# Designing a minibinder against a PEP-CTERM protein

The target is a PEP-CTERM protein-sorting domain-containing protein from the Terrabacteria group.

Target sequence: MKNLLKRWIVMGVLGLAALSQASATSILFVFNTVHSGDTPGGPAPWVTMTITDISGGVQVSLTNNATNTAGQFISELNLLFDMLPTGSNFSGDPYVQSISLGSYTDASLSFNVEVRFKNAPPTARLLPGDTSTFKLFGVSTSDFAGLNDSAMVHIQGLPLGESGKIIAPEPGSLIAIGTGLISLLGLRRRKK

Starting binder sequence: MITITQLSKVLYQVIADDGIYIVYLDDKGNKRGFRLHPDMAVPSVDPELQERLVKEVEEWIAQ

Co-folded model of the target and the binder:
């Protein structure tokens, strides 16, 4: 009986049921450029984000890179859409403190979504290896401005208490990836 | 079968039989491979994959 072969396949592919959640486009952001302040520790990119179409809006997933220097945390995410989102939901996310919708400037850049992450206690911070996930309603990936400087993160806890604001100047469109990829599962998650 | 597509100046998509991956390569020598999690669109950092993915993309670029 070849039990190993049977297991790799069926469940390893995540079940095509997950395809229904991400039937739409994703945009991938890699935060690799210091816009102001100091350079984060660890190799670039320091932060990875996707914005994915869902029913009624987008899902945003933001990851602090696991190989970043310990103690570095994301305190803020700034986004610019061509139109203002009509609402947000971060229920079930342990990292978001608040989401504010409305036009503003930060570090000489224009945004209309401000996500503030928890700063205290230190164990509640969005730390290396953590992923925050939340939703914005009334917009889609096609409403994202898509220009340089349309996404910025504030990373704190650098050496000497320094911080930096990091942009993702070249987002990569994943038009087919968000819908086709969810069906893919690593049935061998690690092969030591 | 592996299909490699350049998504941007610094990003390459790798579609293989066992998954879809993203490779980051910049002009400062930073090189990283990501695996997309099956149940989310956010790439994960997986140190075990980085060396293999980067090598595949670098070879593809050089041909």
């Amino acid at each position: 009986m070849k039990n190993l072969l049977k297991r790799w396949i069926v469940m390893g592919v995540l079940g095509l049921a997950a395809l229904s959640q991400a039937s739409a486009t994703s945009i991938l952001f890699v935060f690799n450029t210091v816009h102001s302040g100091d350079t984060p520790g660890g190799p670039a990119p320091w932060v990875t984000m996707t914005i994915t179409d869902i029913s009624g809006g987008v899902q945003v997933s933001l990851t602090n890179n696991a190989t970043n220097t310990a103690g570095q945390f994301i305190s803020e995410l700034n986004l610019l859409f061509d139109m203002l989102p009509t609402g947000s939901n971060f229920s079930g996310d342990p990292y978001v403190q608040s989401i504010s919708l409305g036009s503003y400037t930060d570090a000489s850049l224009s945004f209309n979504v401000e996500v503030r992450f928890k700063n205290a206690p230190p164990t509640a911070r969005l730390l290396p290896g953590d992923t925050s996930t939340f939703k914005l309603f009334g917009v889609s990936t096609s409403d994202f401005a898509g220009l340089n400087d349309s996404a910025m993160v504030h990373i704190q806890g650098l050496p000497l208490g320094e911080s930096g604001k990091i942009i993702a100047p070249e987002p990569g469109s994943l038009i087919a990836i968000g819908t086709g990829l969810i069906s893919l599962l690593g049935l061998r998650r690690r092969k030591k | 079968m592996i299909t490699i597509t350049q998504l941007s100046k610094v990003l390459y998509q790798v579609i293989a039989d066992d998954g879809i991956y993203i490779v980051y390569l910049d002009d400062k020598g930073n090189k990283r491979g990501f695996r997309l999690h099956p149940d989310m669109a956010v790439p994960s950092v997986d140190p075990e994959l980085q060396e293999r993915l980067v090598k595949e993309v670098e070879e593809w670029i050089a041909q």

Every structure and binding outcome here is a computed prediction, not a measurement.

1. What is the effect of K9R+M40H on binding to the target? Prediction: Strongly negative. In the starting binder, loop residue K9 rests against target E170 and makes a backbone hydrogen bond to it, while M40 touches target T131. The variant cannot be placed reliably on the target, and neither change can be blamed alone. The starting design remains the running best.

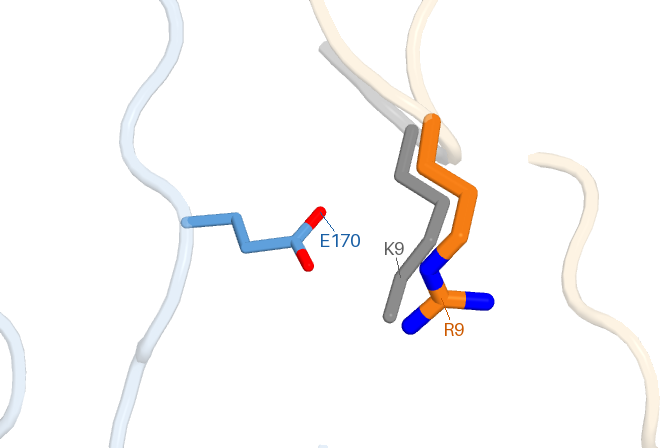
K9R overlaid on the earlier pose, with the old side chain gray, the new one orange and target E170 blue. The close-ups each come from a single predicted structure, whose polar contacts are dashed; the text follows the consensus of the predictions, so the two can differ.

2. Is binding better after L11F, or not? Prediction: It is worse, and L11 stays. This leucine, on the binder's second strand, lies against target L28 and V30. Phenylalanine is also hydrophobic but yields no dependable pose, so its larger, rigid ring may fit the patch poorly.

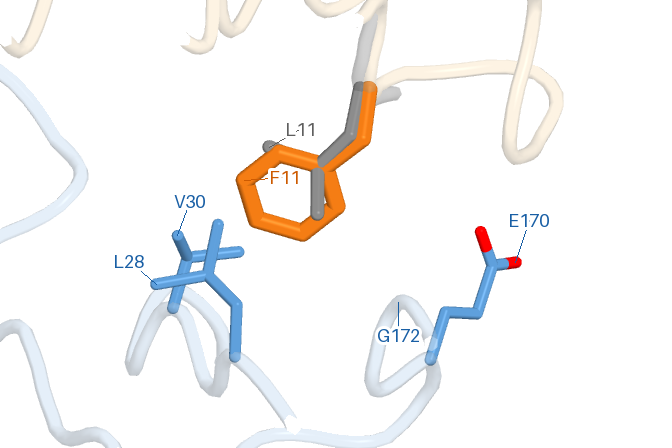
L11F overlaid on the earlier pose, with target L28, V30, E170 and G172.

3. Following K9N+R35K, how does the binder compare with the running best? Prediction: It binds far worse, and both changes are dropped. Binder K9 touches target E170, whereas binder R35 has no lasting contact. Losing a positive charge near that glutamate could matter, but the changes come together and the variant's placement is uncertain.

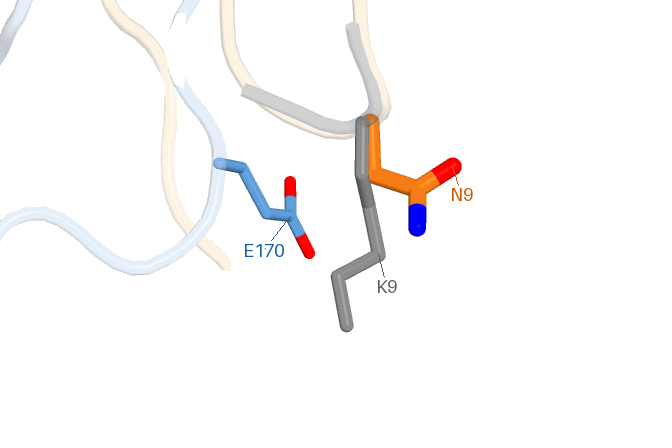
K9N overlaid on the earlier pose, with target E170.

4. In which direction, if any, does R32E move binding? Prediction: Sharply downward, so R32 stays. On the binder's fourth strand, this arginine leans on target P43 and hydrogen-bonds to target T67. Glutamate is shorter, oppositely charged and unable to donate a side-chain hydrogen bond, which may be why no convincing complex emerges.

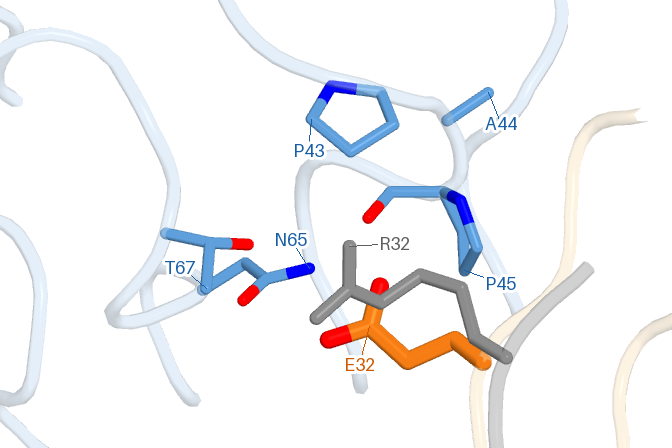
R32E overlaid on the earlier pose, with target P43, A44, P45, N65 and T67.

5. Is the F34N variant likely to gain or lose affinity? Prediction: Likely to lose a great deal, and the change is discarded. Binder F34 only grazes target P45 and T48, so its contacts hardly explain why the variant lacks a reliable pose. Perhaps the ring supports the fourth strand in a way that small, polar asparagine cannot.

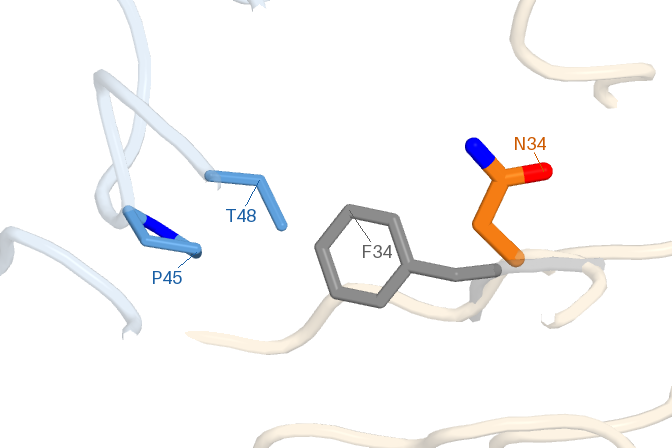
F34N overlaid on the earlier pose, with target P45 and T48.

6. Does Y24I+N30I compromise recognition of the target? Prediction: Yes, and the running best stands. Binder Y24 nestles among target V30, N32, A44 and P45, hydrogen-bonding to N32, while binder N30 touches target A44. The variant's pose is unresolved. Losing the tyrosine's ring and hydroxyl is a plausible cause, though N30I may contribute.

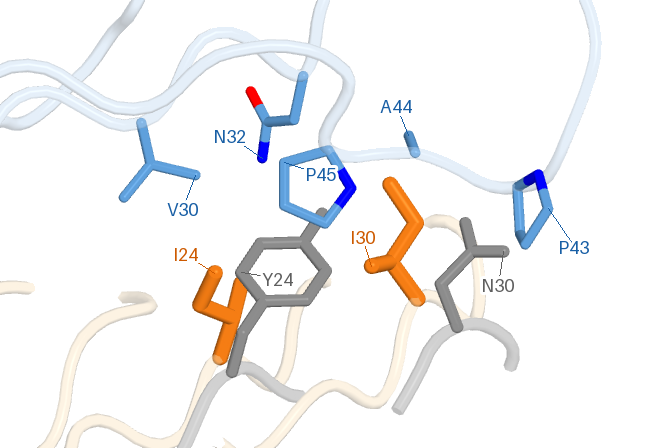
Y24I+N30I, with target V30, N32, P43, A44 and P45.

7. What is the effect of R32Y on binding? Prediction: Positive. Where arginine meets target P43 and T67, tyrosine covers target V30, N32, A44 and P45 and hydrogen-bonds to N32. A ring with a polar tip seems to suit this mixed surface. The binder also moves, bringing its F34 onto target V30 and taking its K9 off target E170. R32Y is carried forward.

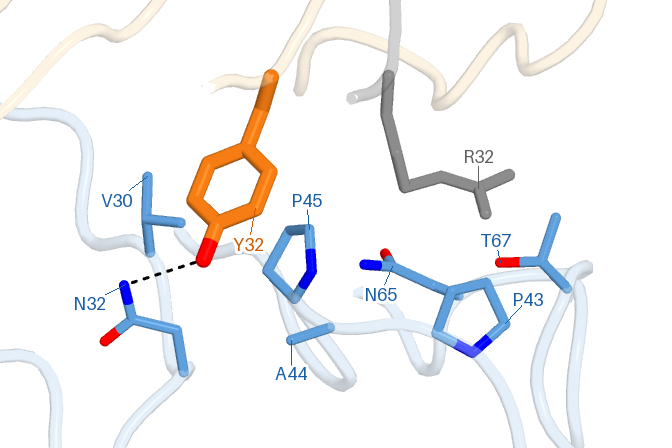
R32Y, with target V30, N32, P43, A44, P45 and T67.

8. Is binding better after V10E, or not? Prediction: It is much worse, so V10 is retained. This binder loop valine sits against target E170. Glutamate gains a hydrogen bond to target N32 but puts a negative charge near E170, and in the altered pose binder Y32 loses its own bond to N32 and its contact with target V30. Repulsion, competition for N32 or both may be responsible.

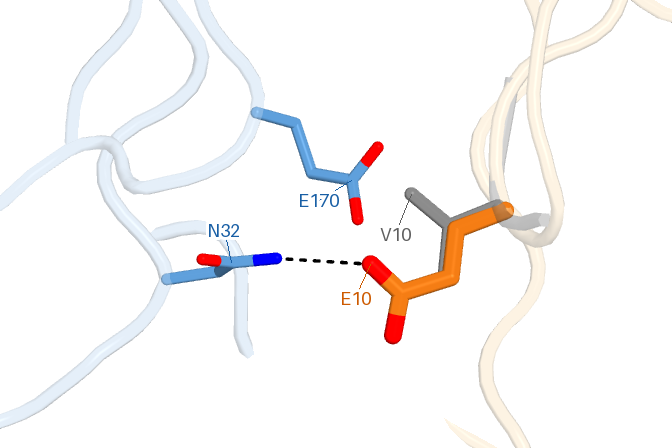
V10E, with the old binder overlaid on the new pose beside target N32 and E170.

9. Following P43K, how does the binder compare with the running best? Prediction: It binds far better, and the change is kept. Binder P43, on the fifth strand, contacts target L28, whereas the lysine merely brushes target T63 and T131. As the binder resettles, its M40 and V42 form backbone hydrogen bonds to target T50 and T48 respectively, and V42 takes over the L28 contact. Proline restricts the backbone and lacks an amide hydrogen, so removing it probably frees this strand to pair with the target's.

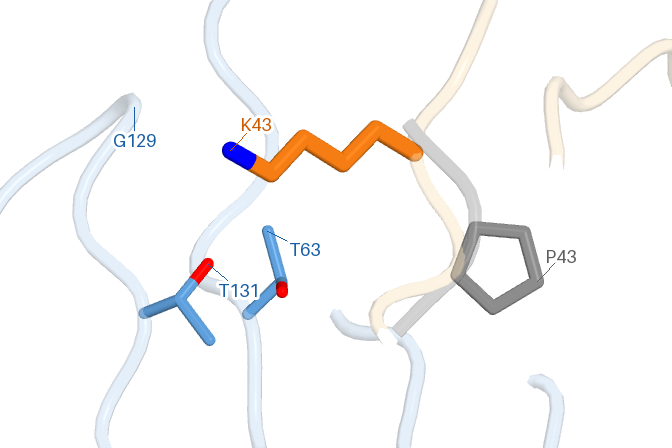
P43K, with the old binder overlaid on the new pose beside target T63, G129 and T131.

10. In which direction, if any, does V10E+Y32R move binding? Prediction: Upward, and both changes join the running best. Binder E10 again hydrogen-bonds to target N32 despite the nearby charge of target E170. The restored R32 gives up tyrosine's bond to N32, instead lying along target P43 and P45 and bonding to their backbone. Binder T5 and Q13 also reach target I175 in the adjusted pose. Unlike in trial 8, positions 10 and 32 have separate partners, which may explain the difference, although P43K is now present too.

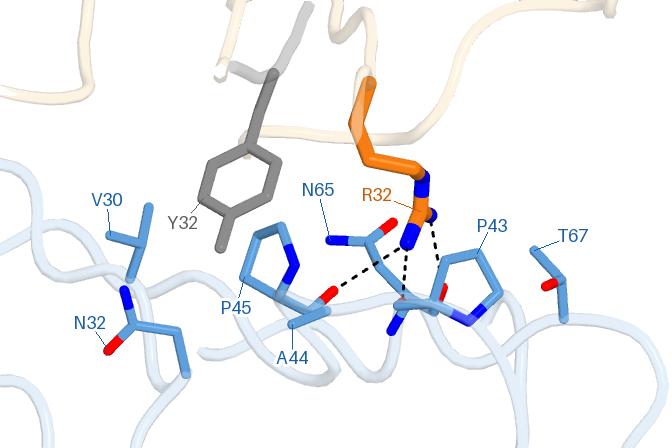
Y32R, with target V30, N32, P43, A44 and P45.

11. Is the R52V variant likely to gain or lose affinity? Prediction: Likely neither, and the change is not adopted. Neither side chain at this position in the binder's helix engages the target consistently. A shift brings binder K9 to target E170 and binder A41 to target S61, without evident benefit.

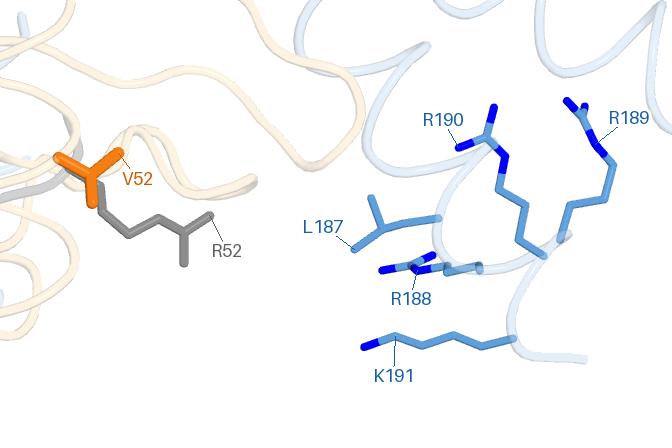
R52V, with target residues L187 through K191.

12. Does R32D compromise recognition of the target? Prediction: Yes, severely, so R32 remains. Aspartate only skims target P45 and T67, losing arginine's bonds to the target backbone. The binder repositions, gaining some contacts but parting its L11 from target L28 and its T5 and Q13 from target I175. Together with trial 4, this suggests that an acid is a poor partner for the target loop's carbonyl oxygens.

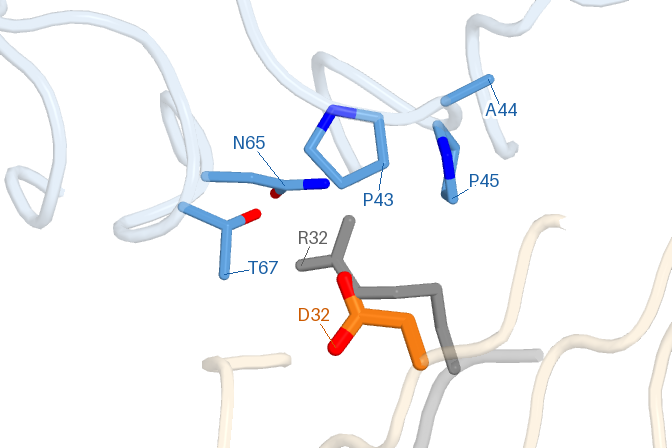
R32D, with target P43, A44, P45, N65 and T67.

13. What is the effect of R35M on binding? Prediction: Neutral. Neither residue at this fourth-strand position holds a contact with the target. Binder Y24 slips off target A44 and binder R32 loses its packing against target P45, apparently at little cost. The running best keeps R35.

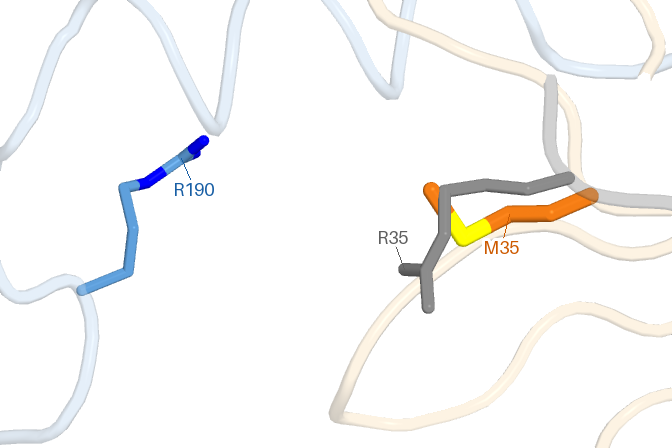
R35M, with target R190.

14. Is binding better after I15V, or not? Prediction: No better, but about the same, and I15 stays. On the binder's second strand, isoleucine scarcely reaches target L181. The shorter valine gives up that marginal contact, which seems to contribute little.

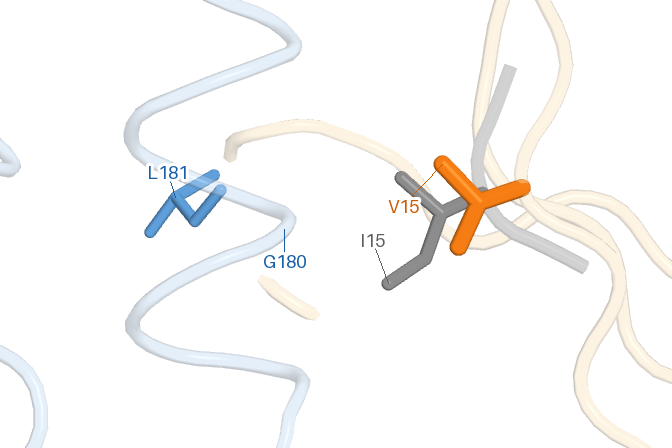
I15V, with target G180 and L181.

15. Following L49W, how does the binder compare with the running best? Prediction: It binds far worse, and the change is rejected. Binder L49 lies in the helix with no persistent target partner, so contacts do not explain the loss of a trustworthy pose. Bulky tryptophan might disturb the binder's own fold.

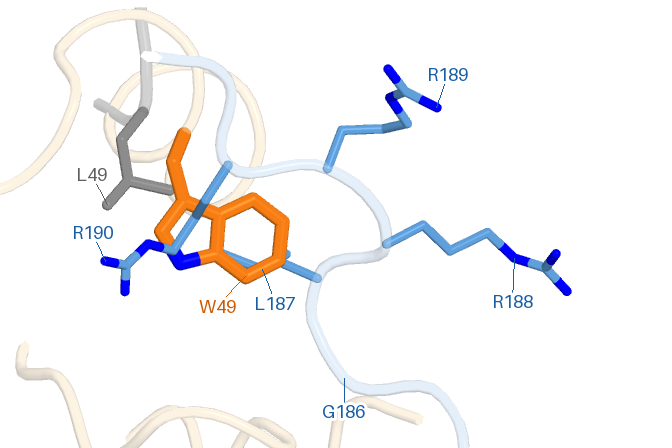
L49W overlaid on the earlier pose, with target residues G186 through R190.

The best design overall comes from trial 10 and is predicted to bind far better than the start, with a confidently modelled interface. Because position 32 returns to arginine, its net changes are V10E+P43K.

Final binder sequence: MITITQLSKELYQVIADDGIYIVYLDDKGNKRGFRLHPDMAVKSVDPELQERLVKEVEEWIAQ

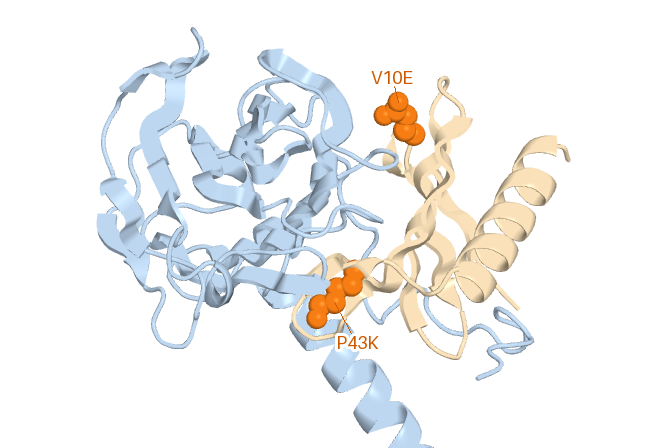
The final complex, with the target pale blue, the binder pale orange and side chains that differ from the start as orange spheres.

The predictions favor a binder whose fifth strand is free to make backbone hydrogen bonds from M40 and V42 to target T50 and T48. They favor aliphatic side chains at binder positions 11, 22 and 42 around target L28, and at 7, 20 and 36 along target L174, I175 and I177. Aromatic binder residues Y24 and F34 cover the surface around target P45. The preferred polar arrangement has binder E10 and Y24 bonding to target N32, while the long donors R32 and Q13 reach the target backbone at P43 and P45, and at I175, respectively.

On the binder, the predictions argue against proline at 43, an acid at 32, phenylalanine at 11, asparagine at 34 and tryptophan at 49. Positions 10 and 32 appear best chosen together: tyrosine at 32 is favored alongside V10, while glutamate at 10 is favored only in the design that also has R32 and K43.